The target was a DUF5680 domain-containing protein from Paenibacillus.

Target sequence: MSRLKDLSKDKETIMLRLIGSPDLCKALYYPDSDFLDKPDIEDGSDLFYENIYPTSKVPELSVEAKSYITMAFRGYGPINNRFTKGYIYLYVIIHNSLMRTDYGFLRSDYLLDEINKLMDGQRGIGIGKTNFYKMDEMYVNDSYAGFYTSFKLVE

Starting minibinder sequence: SEKEKELNDMIDFFKEQIEDGVQSKLFARMAKKLMKRLEAAKGGNFTEDEQKLFNQLKELYEAYK

Folding the sequences together gives this model.
């Protein structure tokens, strides 16, 4: 019955994973192409509502170059009498000027990979494990590139 | 405005978490961020509902900091 309580706890779990990942936080926080060489962020909660948003709304994007993660819970429906499926979408939104890095990969590739490591095949959200569902690009605007990765869950 | 909409989104997020009984050190540190933004936006001129929320956030922060 308490699906709304489950969603609130799931949002906190996802936030804890994101802000508790030092290298992911550096990739979001530092605009520099050598972001992994920068100091660890002392308190990842500083990124809360700066770079990481627990909402499906795309924030009003900064004129200054920034990187963002947002989230949505979508497509919930019954599987059978006892279980409900649903999907977690994590959106990566990156200013075009930040895309190239010193490491031979795009910032988007790095962020999506780090998110997938934190979410795919992992317990703690719903029943069992969350499993990778889809990854794709999406249009945002002329200055920002958008991507998402998504995970299937059962409640 | 952009800042006002974002503040309202933060308020809604925290109200949902508090109603659902979410409590942790991490959530308490995020609560501090909302408290700072409320003070900055309102200059201490809180409505009754805003003052109630601020007090709840303060209790959460002090209990789990």
């Amino acid at each position: 019955m308490s699906r709304l309580k489950d969603l609130s706890k799931d949002k906190e779990t996802i936030m804890l994973r994101l802000i508790g990942s030092p290298d992911l936080c550096k990739a979001l926080y530092y605009p520099d192409s050598d972001f992994l060489d920068k100091p660890d962020i002392e308190d990842g909660s500083d990124l809360f509502y700066e770079n990481i948003y627990p909402t499906s709304k795309v924030p009003e994007l900064s004129v200054e170059a920034k990187s963002y993660i947002t989230m949505a819970f979508r497509g919930y429906g019954p599987i059978n009498n006892r279980f409900t499926k649903g999907y977690i979408y994590l959106y990566v939104i990156i200013h075009n000027s930040l895309m190239r890095t010193d490491y031979g990969f795009l910032r988007s590739d790095y962020l999506l990979d780090e998110i997938n490591k934190l979410m795919d095949g992992q317990r703690g959200i719903g029943i069992g494990k969350t499993n990778f569902y889809k990854m794709d690009e999406m249009y945002v605007n002329d200055s920002y590139a958008g991507f998402y990765t998504s995970f299937k869950l059962v409640e | 405005s952009e800042k006002e909409k974002e503040l309202n989104d933060m308020i809604d997020f925290f109200k949902e978490q508090i109603e659902d009984g979410v409590q942790s050190k991490l959530f308490a540190r995020m609560a501090k961020k909302l408290m700072k933004r409320l003070e900055a936006a309102k200059g201490g001129n809180f409505t009754e509902d805003e003052q109630k929320l601020f007090n709840q956030l303060k209790e959460l922060y002090e209990a789990y900091k």

All structures and effects described here came from computational prediction, and none was confirmed by experiment.

The first candidate carried Arg37Glu in helix 2 of the binder. With this swap applied, predicted binding was reduced relative to the starting design, which served as the reference (the best design up to that point). The swap replaced a positive side chain with a shorter, negative one. Neither design could be placed reliably on the target, so the decline could not be traced to a contact, and the swap was not kept.

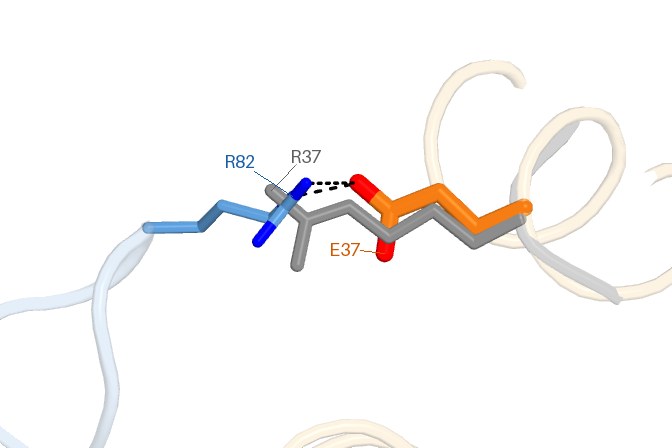
Arg37Glu near target Arg82, with the earlier binder overlaid on the new pose and the old side chain in gray, the new one in orange and target residues in blue. Only one of the repeated predictions is pictured each time, with dashes for its possible hydrogen bonds; the discussion ignores those that don't recur across predictions.

The second candidate combined Glu2Asp in helix 1 with Phe27Gln and Lys33Arg in helix 2, and was classified as affinity-reducing in the prediction. Two swaps preserved charge while altering the length or shape of the side chain, and Phe27Gln exchanged an aromatic ring for a polar amide. The pose remained uncertain, and the contribution of each swap was unknown. All three were dropped.

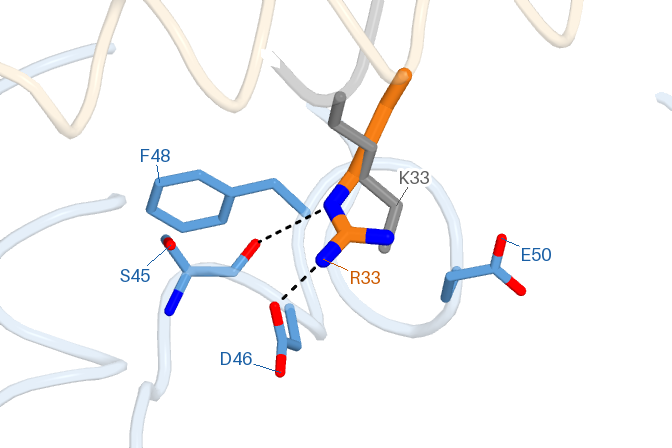
Lys33Arg with target Ser45, Asp46, Phe48 and Glu50.

Lys5Arg, in helix 1, was predicted to be roughly neutral for binding. The position stayed positively charged, with a guanidinium group in place of an amine. No dependable binding mode emerged with either residue, and the starting design remained the reference.

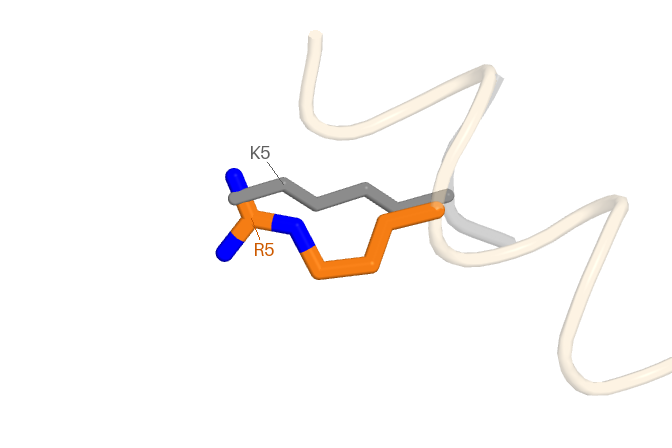
Lys5Arg, with no target residue near enough to be drawn.

Glu2His and Met10Ile in helix 1, together with Lys33Arg in helix 2, yielded a binder expected to grip the target less firmly than the reference. The set removed a negative charge near the binder's N-terminus and replaced a flexible methionine with a β-branched residue less suited to a helix. This was the second unfavorable candidate to contain Lys33Arg, but that swap had been accompanied by others both times. No reliable contacts were available to explain the result, and the set was discarded.

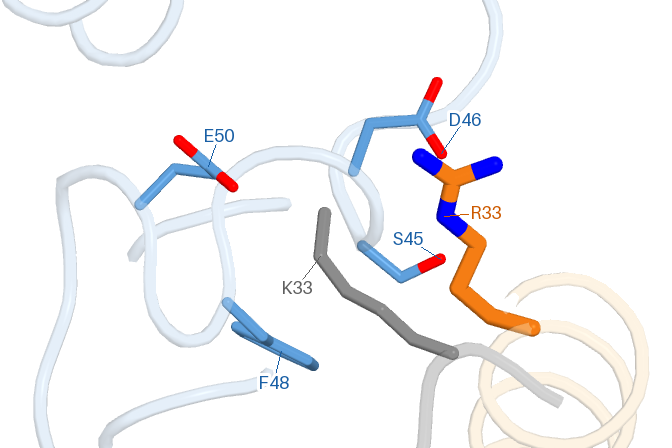
Lys33Arg beside target Ser45, Asp46, Phe48 and Glu50.

For the variant with Glu6Arg in helix 1 and Leu26Asp and Arg37Glu in helix 2, the modelled interface bound worse. Two charges were reversed, and a hydrophobic side chain became acidic. Arg37Glu had already been unfavorable alone and may have contributed again, but the binder's position was too uncertain to support a structural explanation. The reference was unchanged.

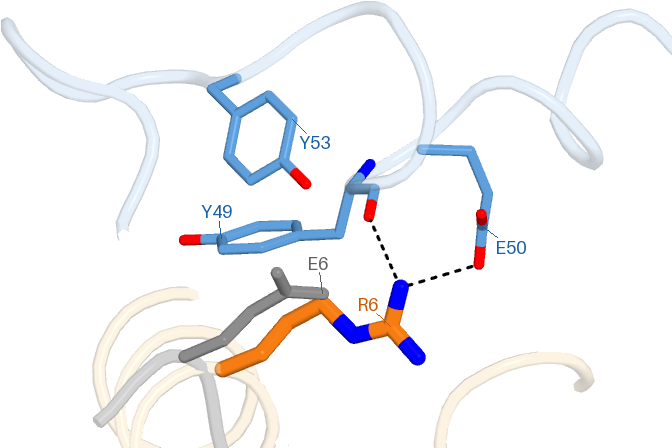
Glu6Arg with target Tyr49, Glu50 and Tyr53.

When Ser24Arg was made in the loop between helices 1 and 2, along with Leu26Tyr and Lys33His in helix 2, predicted recognition of the target deteriorated. These swaps put larger side chains at positions 24 and 26 and a shorter, mostly uncharged one at position 33. The complex was again poorly defined, leaving the cause unresolved, and none of the three was retained.

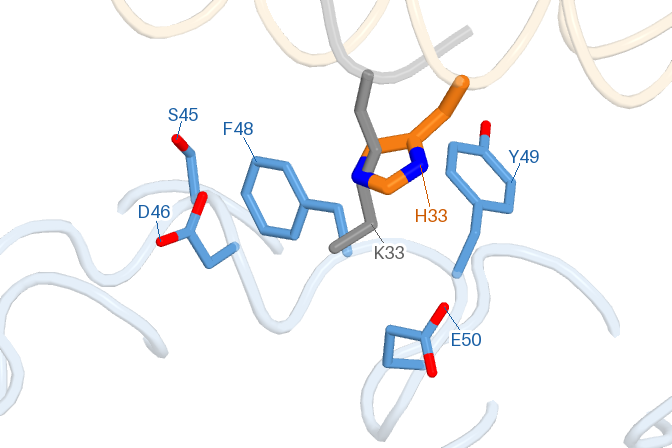
Lys33His with target Ser45, Asp46, Phe48, Tyr49 and Glu50.

With Phe27Met applied in helix 2, predicted binding was enhanced. The binder now adopted a well-defined pose, in which Met27 rested against target Glu12. Methionine is hydrophobic like phenylalanine but narrower and more flexible, and it may have fitted along the target helix more easily than the rigid ring. That reading was tentative because Phe27 had no reliable pose for comparison. As the only change, however, Phe27Met accounted for the gain, and this candidate became the reference.

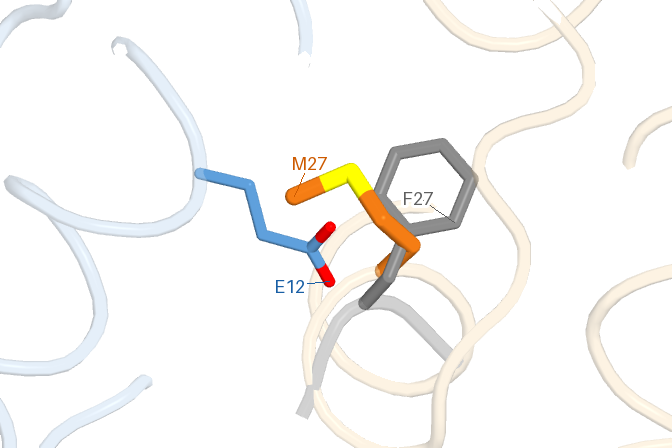
Phe27Met with target Glu12.

The next candidate, with Met10Phe in helix 1 and Ser24Arg in the loop, was classified as strongly affinity-reducing by the prediction. In the reference, binder Met10 lay against target Phe48 and Tyr49, and binder Ser24 formed a hydrogen bond with target Glu12. The defined pose was lost after the swaps. A phenyl ring may have crowded the two target aromatics, and arginine, although opposite in charge to Glu12, may have been too long for a site that suited a small hydroxyl group. The two effects could not be separated, and both swaps were rejected.

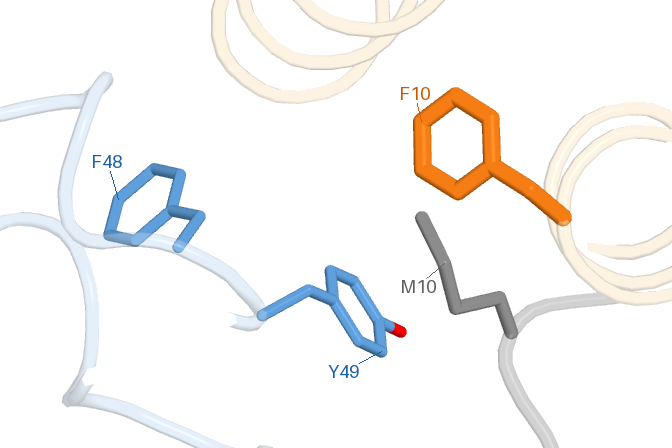
Met10Phe with target Phe48 and Tyr49.

Asp20Glu, at the end of helix 1, was a predicted loss for binding. Binder Asp20 had contacted target Lys5 and Ser8 and had been hydrogen-bonded to the serine, whereas the Glu20 variant could not be positioned with confidence. Since the charge was unchanged, side-chain length was the likely cause: one extra methylene may have carried the carboxylate beyond its partner. Asp20 stayed in the reference.

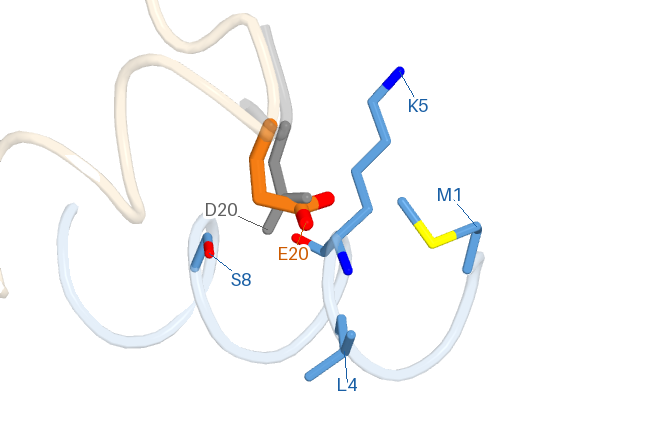
Asp20Glu with target Met1, Leu4, Lys5 and Ser8.

Arg37Lys, in helix 2, gave a binder computed to hold the target less firmly. Binder Arg37 had formed both a salt bridge with target Glu50 and a hydrogen bond to the backbone of target Tyr49. Lys37 made no persistent contact, and new packing between binder Lys33 and target Glu50 did not make up the difference. Positive charge alone therefore appeared insufficient. The longer reach and multiple hydrogen-bond donors of arginine probably let it engage both partners, which was also consistent with the earlier decline for Arg37Glu. Arginine was retained.

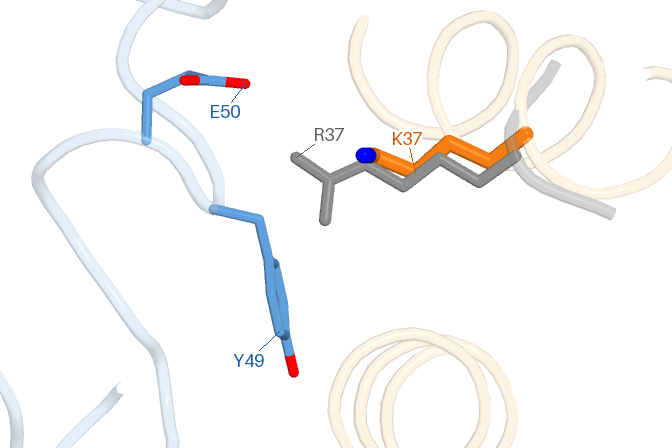
Arg37Lys with target Tyr49 and Glu50.

For the variant carrying Phe13Leu in helix 1 and Arg29Tyr in helix 2, predicted binding at the interface was worse. Binder Phe13 had packed against target Lys11, Phe48 and Pro54, and binder Arg29 had formed a salt bridge with target Asp43. The variant had no reliable pose. Leucine offered less surface to span those three residues, and tyrosine could not supply the ion pair, so either swap may have been responsible. Neither was carried forward.

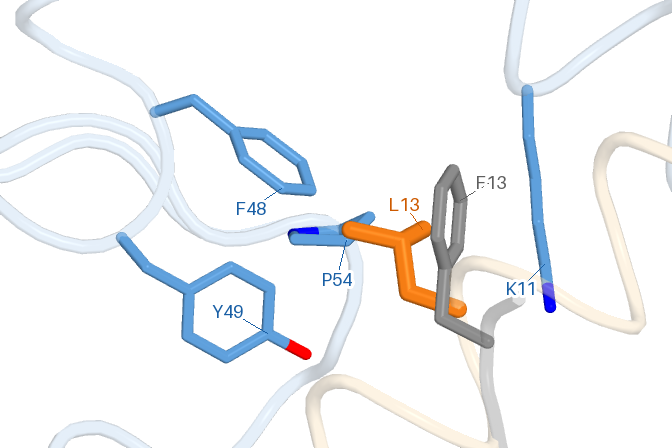
Phe13Leu with target Lys11, Phe48, Tyr49 and Pro54, the variant being overlaid on the pose of the earlier design.

Once Glu6Asp and Asp9Glu were introduced into helix 1, recognition of the target was expected to decline. Binder Glu6 had lain against target Tyr49 and Tyr53, while the shorter Asp6 lost Tyr49 but kept Tyr53 and formed a hydrogen bond with it. Binder Glu9 preserved the backbone hydrogen bond that Asp9 had made with Tyr49, and added packing on that residue and a salt bridge with target Lys57. Binder Met30 also gained contact with target Met15. These mostly favorable-looking changes did not explain the outcome, and they showed that added contacts need not improve a design. The reference was kept.

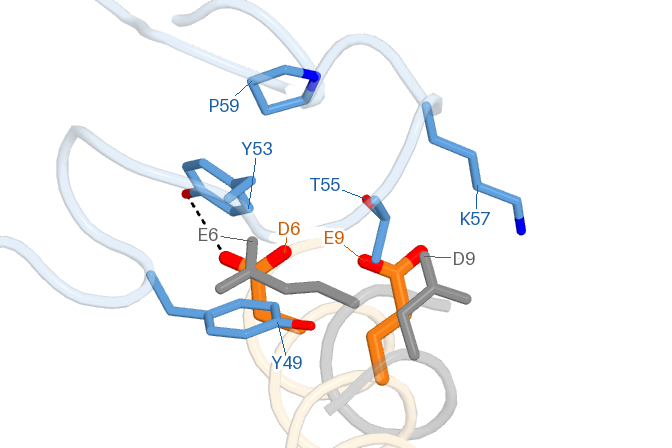
Asp9Glu and Glu6Asp with target Tyr49, Tyr53, Thr55, Lys57 and Pro59.

With Lys33Tyr applied in helix 2, predicted binding was greatly reduced. Binder Lys33 had donated hydrogen bonds to the backbone of target Asp46 and Phe48, packed against Phe48 and formed a salt bridge with target Glu50. With tyrosine, the pose was no longer well defined. A small, charged amine on a flexible chain is well suited to a cluster of backbone carbonyls beside an acid, and a bulky, neutral ring probably could not reproduce that arrangement. The earlier candidates containing Arg33 or His33 had also fared worse, although they carried other swaps. Lys33 was retained.

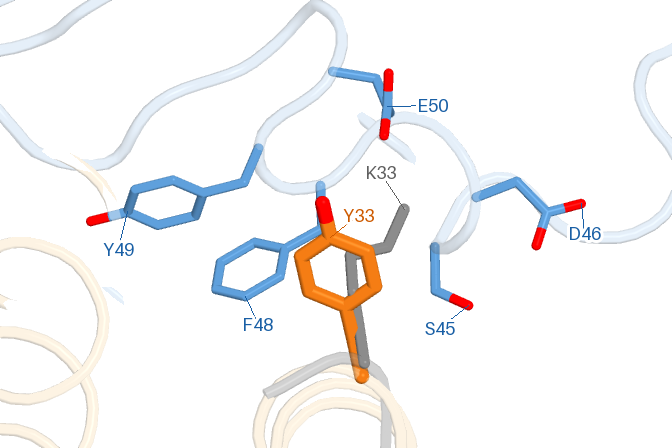
Lys33Tyr with target Ser45, Asp46, Phe48, Tyr49 and Glu50, the variant being overlaid on the pose of the earlier design.

A candidate with Ile11Met, Gln17Met and Asp20Asn, all in helix 1, was classified as affinity-enhancing in the prediction. Binder position 11 made no lasting contact with the target before or after. Binder Met17 kept the packing of Gln17 on target Ser8 and extended it to target Glu12. Binder Asn20 preserved the contacts with target Lys5 and Ser8, including the hydrogen bond, and also reached target Leu4. Unlike glutamate, asparagine matches aspartate in length, which supported the idea that reach mattered more than charge at position 20. No single swap could be credited, and all three entered the new reference.

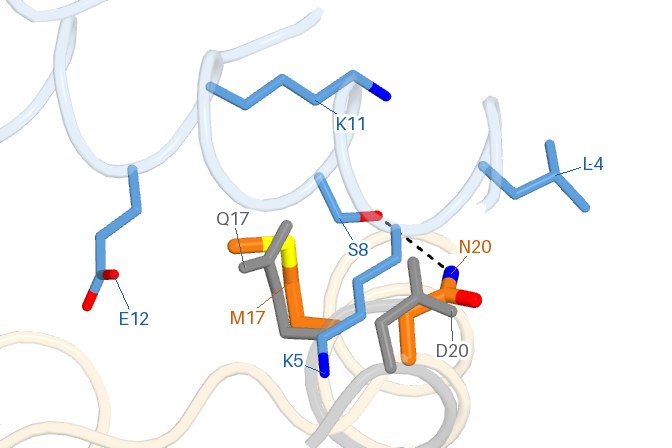
Asp20Asn and Gln17Met with target Leu4, Lys5, Ser8, Lys11 and Glu12.

Lys5Arg combined with Phe14Met, both in helix 1, was a large predicted gain for binding. Binder Lys5 had made no consistent contact, and Arg5 only grazed the target loop from Lys57 to Glu60. Binder Phe14 had packed against target Phe48, whereas Met14 had no stable target partner. Contacts also shifted elsewhere. Binder Phe13 and Met27 gained target Met15, and binder Leu26 gained Phe48, while binder Met10 and Phe13 lost Phe48 and binder Glu6 lost target Tyr49.

Removing the ring at position 14 may have allowed the two helices to settle differently on this hydrophobic patch. Lys5Arg had been about neutral alone, but in a design without a defined pose, so its share of the gain remained open. Both swaps were carried into the reference.

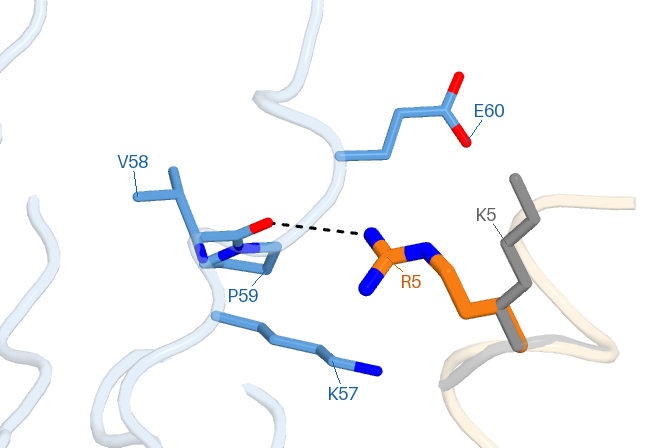
Lys5Arg with target Lys57, Val58, Pro59 and Glu60.

Glu2Arg and Met10Pro in helix 1, with Leu26Gln in helix 2, produced a binder predicted to grip the target far less firmly. In the reference, binder Glu2 sat against the like-charged target Glu60, binder Met10 packed on target Tyr49, and binder Leu26 contacted target Met15, Leu16 and Phe48. The variant had no dependable pose. Arginine might have relieved the repulsion at position 2, but proline tends to break a helix, and glutamine put a polar group where a hydrophobic patch had been covered. The latter two swaps were the more plausible causes, though neither was tested alone. The set was rejected.

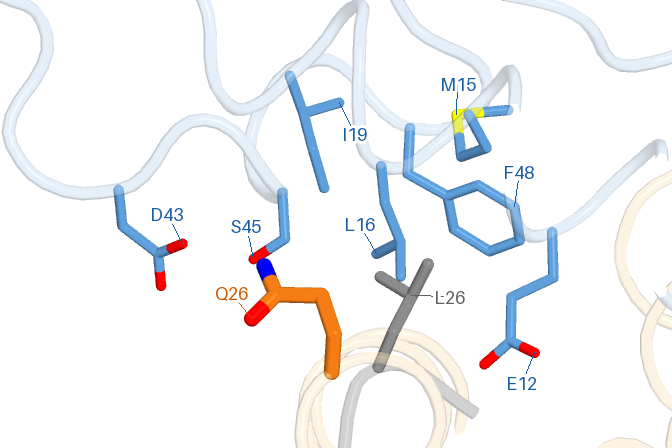
Leu26Gln with target Glu12, Met15, Leu16, Ile19, Asp43, Ser45 and Phe48.

The best design overall carried Lys5Arg, Ile11Met, Phe14Met, Gln17Met, Asp20Asn and Phe27Met. It was predicted to bind far better than the starting design, through a confidently modelled interface.

Final sequence: SEKERELNDMMDFMKEMIENGVQSKLMARMAKKLMKRLEAAKGGNFTEDEQKLFNQLKELYEAYK

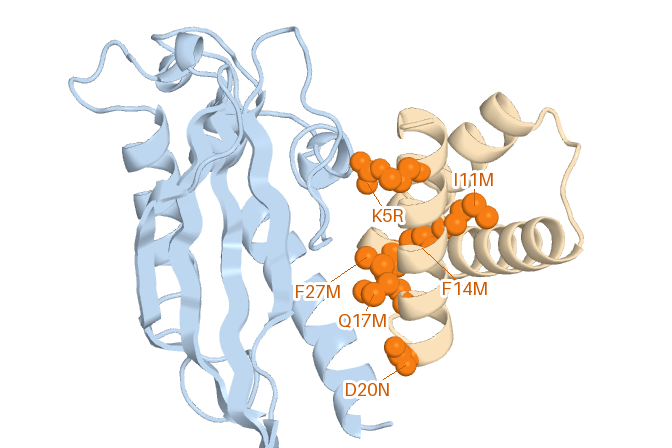
The complete final complex, with the target in pale blue, the binder in pale orange and the side chains that differ from the start as orange spheres.

Taken together, the predictions favored a hydrophobic center on the binder, covering target Met15, Leu16, Phe48, Tyr49 and Pro54. In the final design this was supplied by Met10, Phe13, Leu26, Met27 and Met30. Flexible methionine was preferred to phenylalanine at binder position 27, and the same exchange at position 14 was part of the largest improvement.

Around this center, the predictions favored polar side chains of particular length and shape. These were binder Lys33 for the backbone of target Ser45, Asp46 and Phe48, and binder Arg37 for target Glu50 and the Tyr49 backbone. Short side chains suited the target's N-terminal helix, with binder Asn20 (or aspartate) bonding to Ser8 and binder Ser24 to Glu12. Salt bridges from binder Asp9, Glu16 and Arg29 to target Lys57, Lys11 and Asp43, respectively, and a hydrogen bond from binder Glu6 to target Tyr53 added to the rim, although none was tested in isolation.

The clearest swaps to avoid, according to the predictions, were tyrosine at binder position 33, lysine or glutamate at 37, and glutamate at 20. Evidence from combined swaps also argued, less directly, against replacing Met10, Phe13, Leu26 or Arg29, and against a large residue at position 24.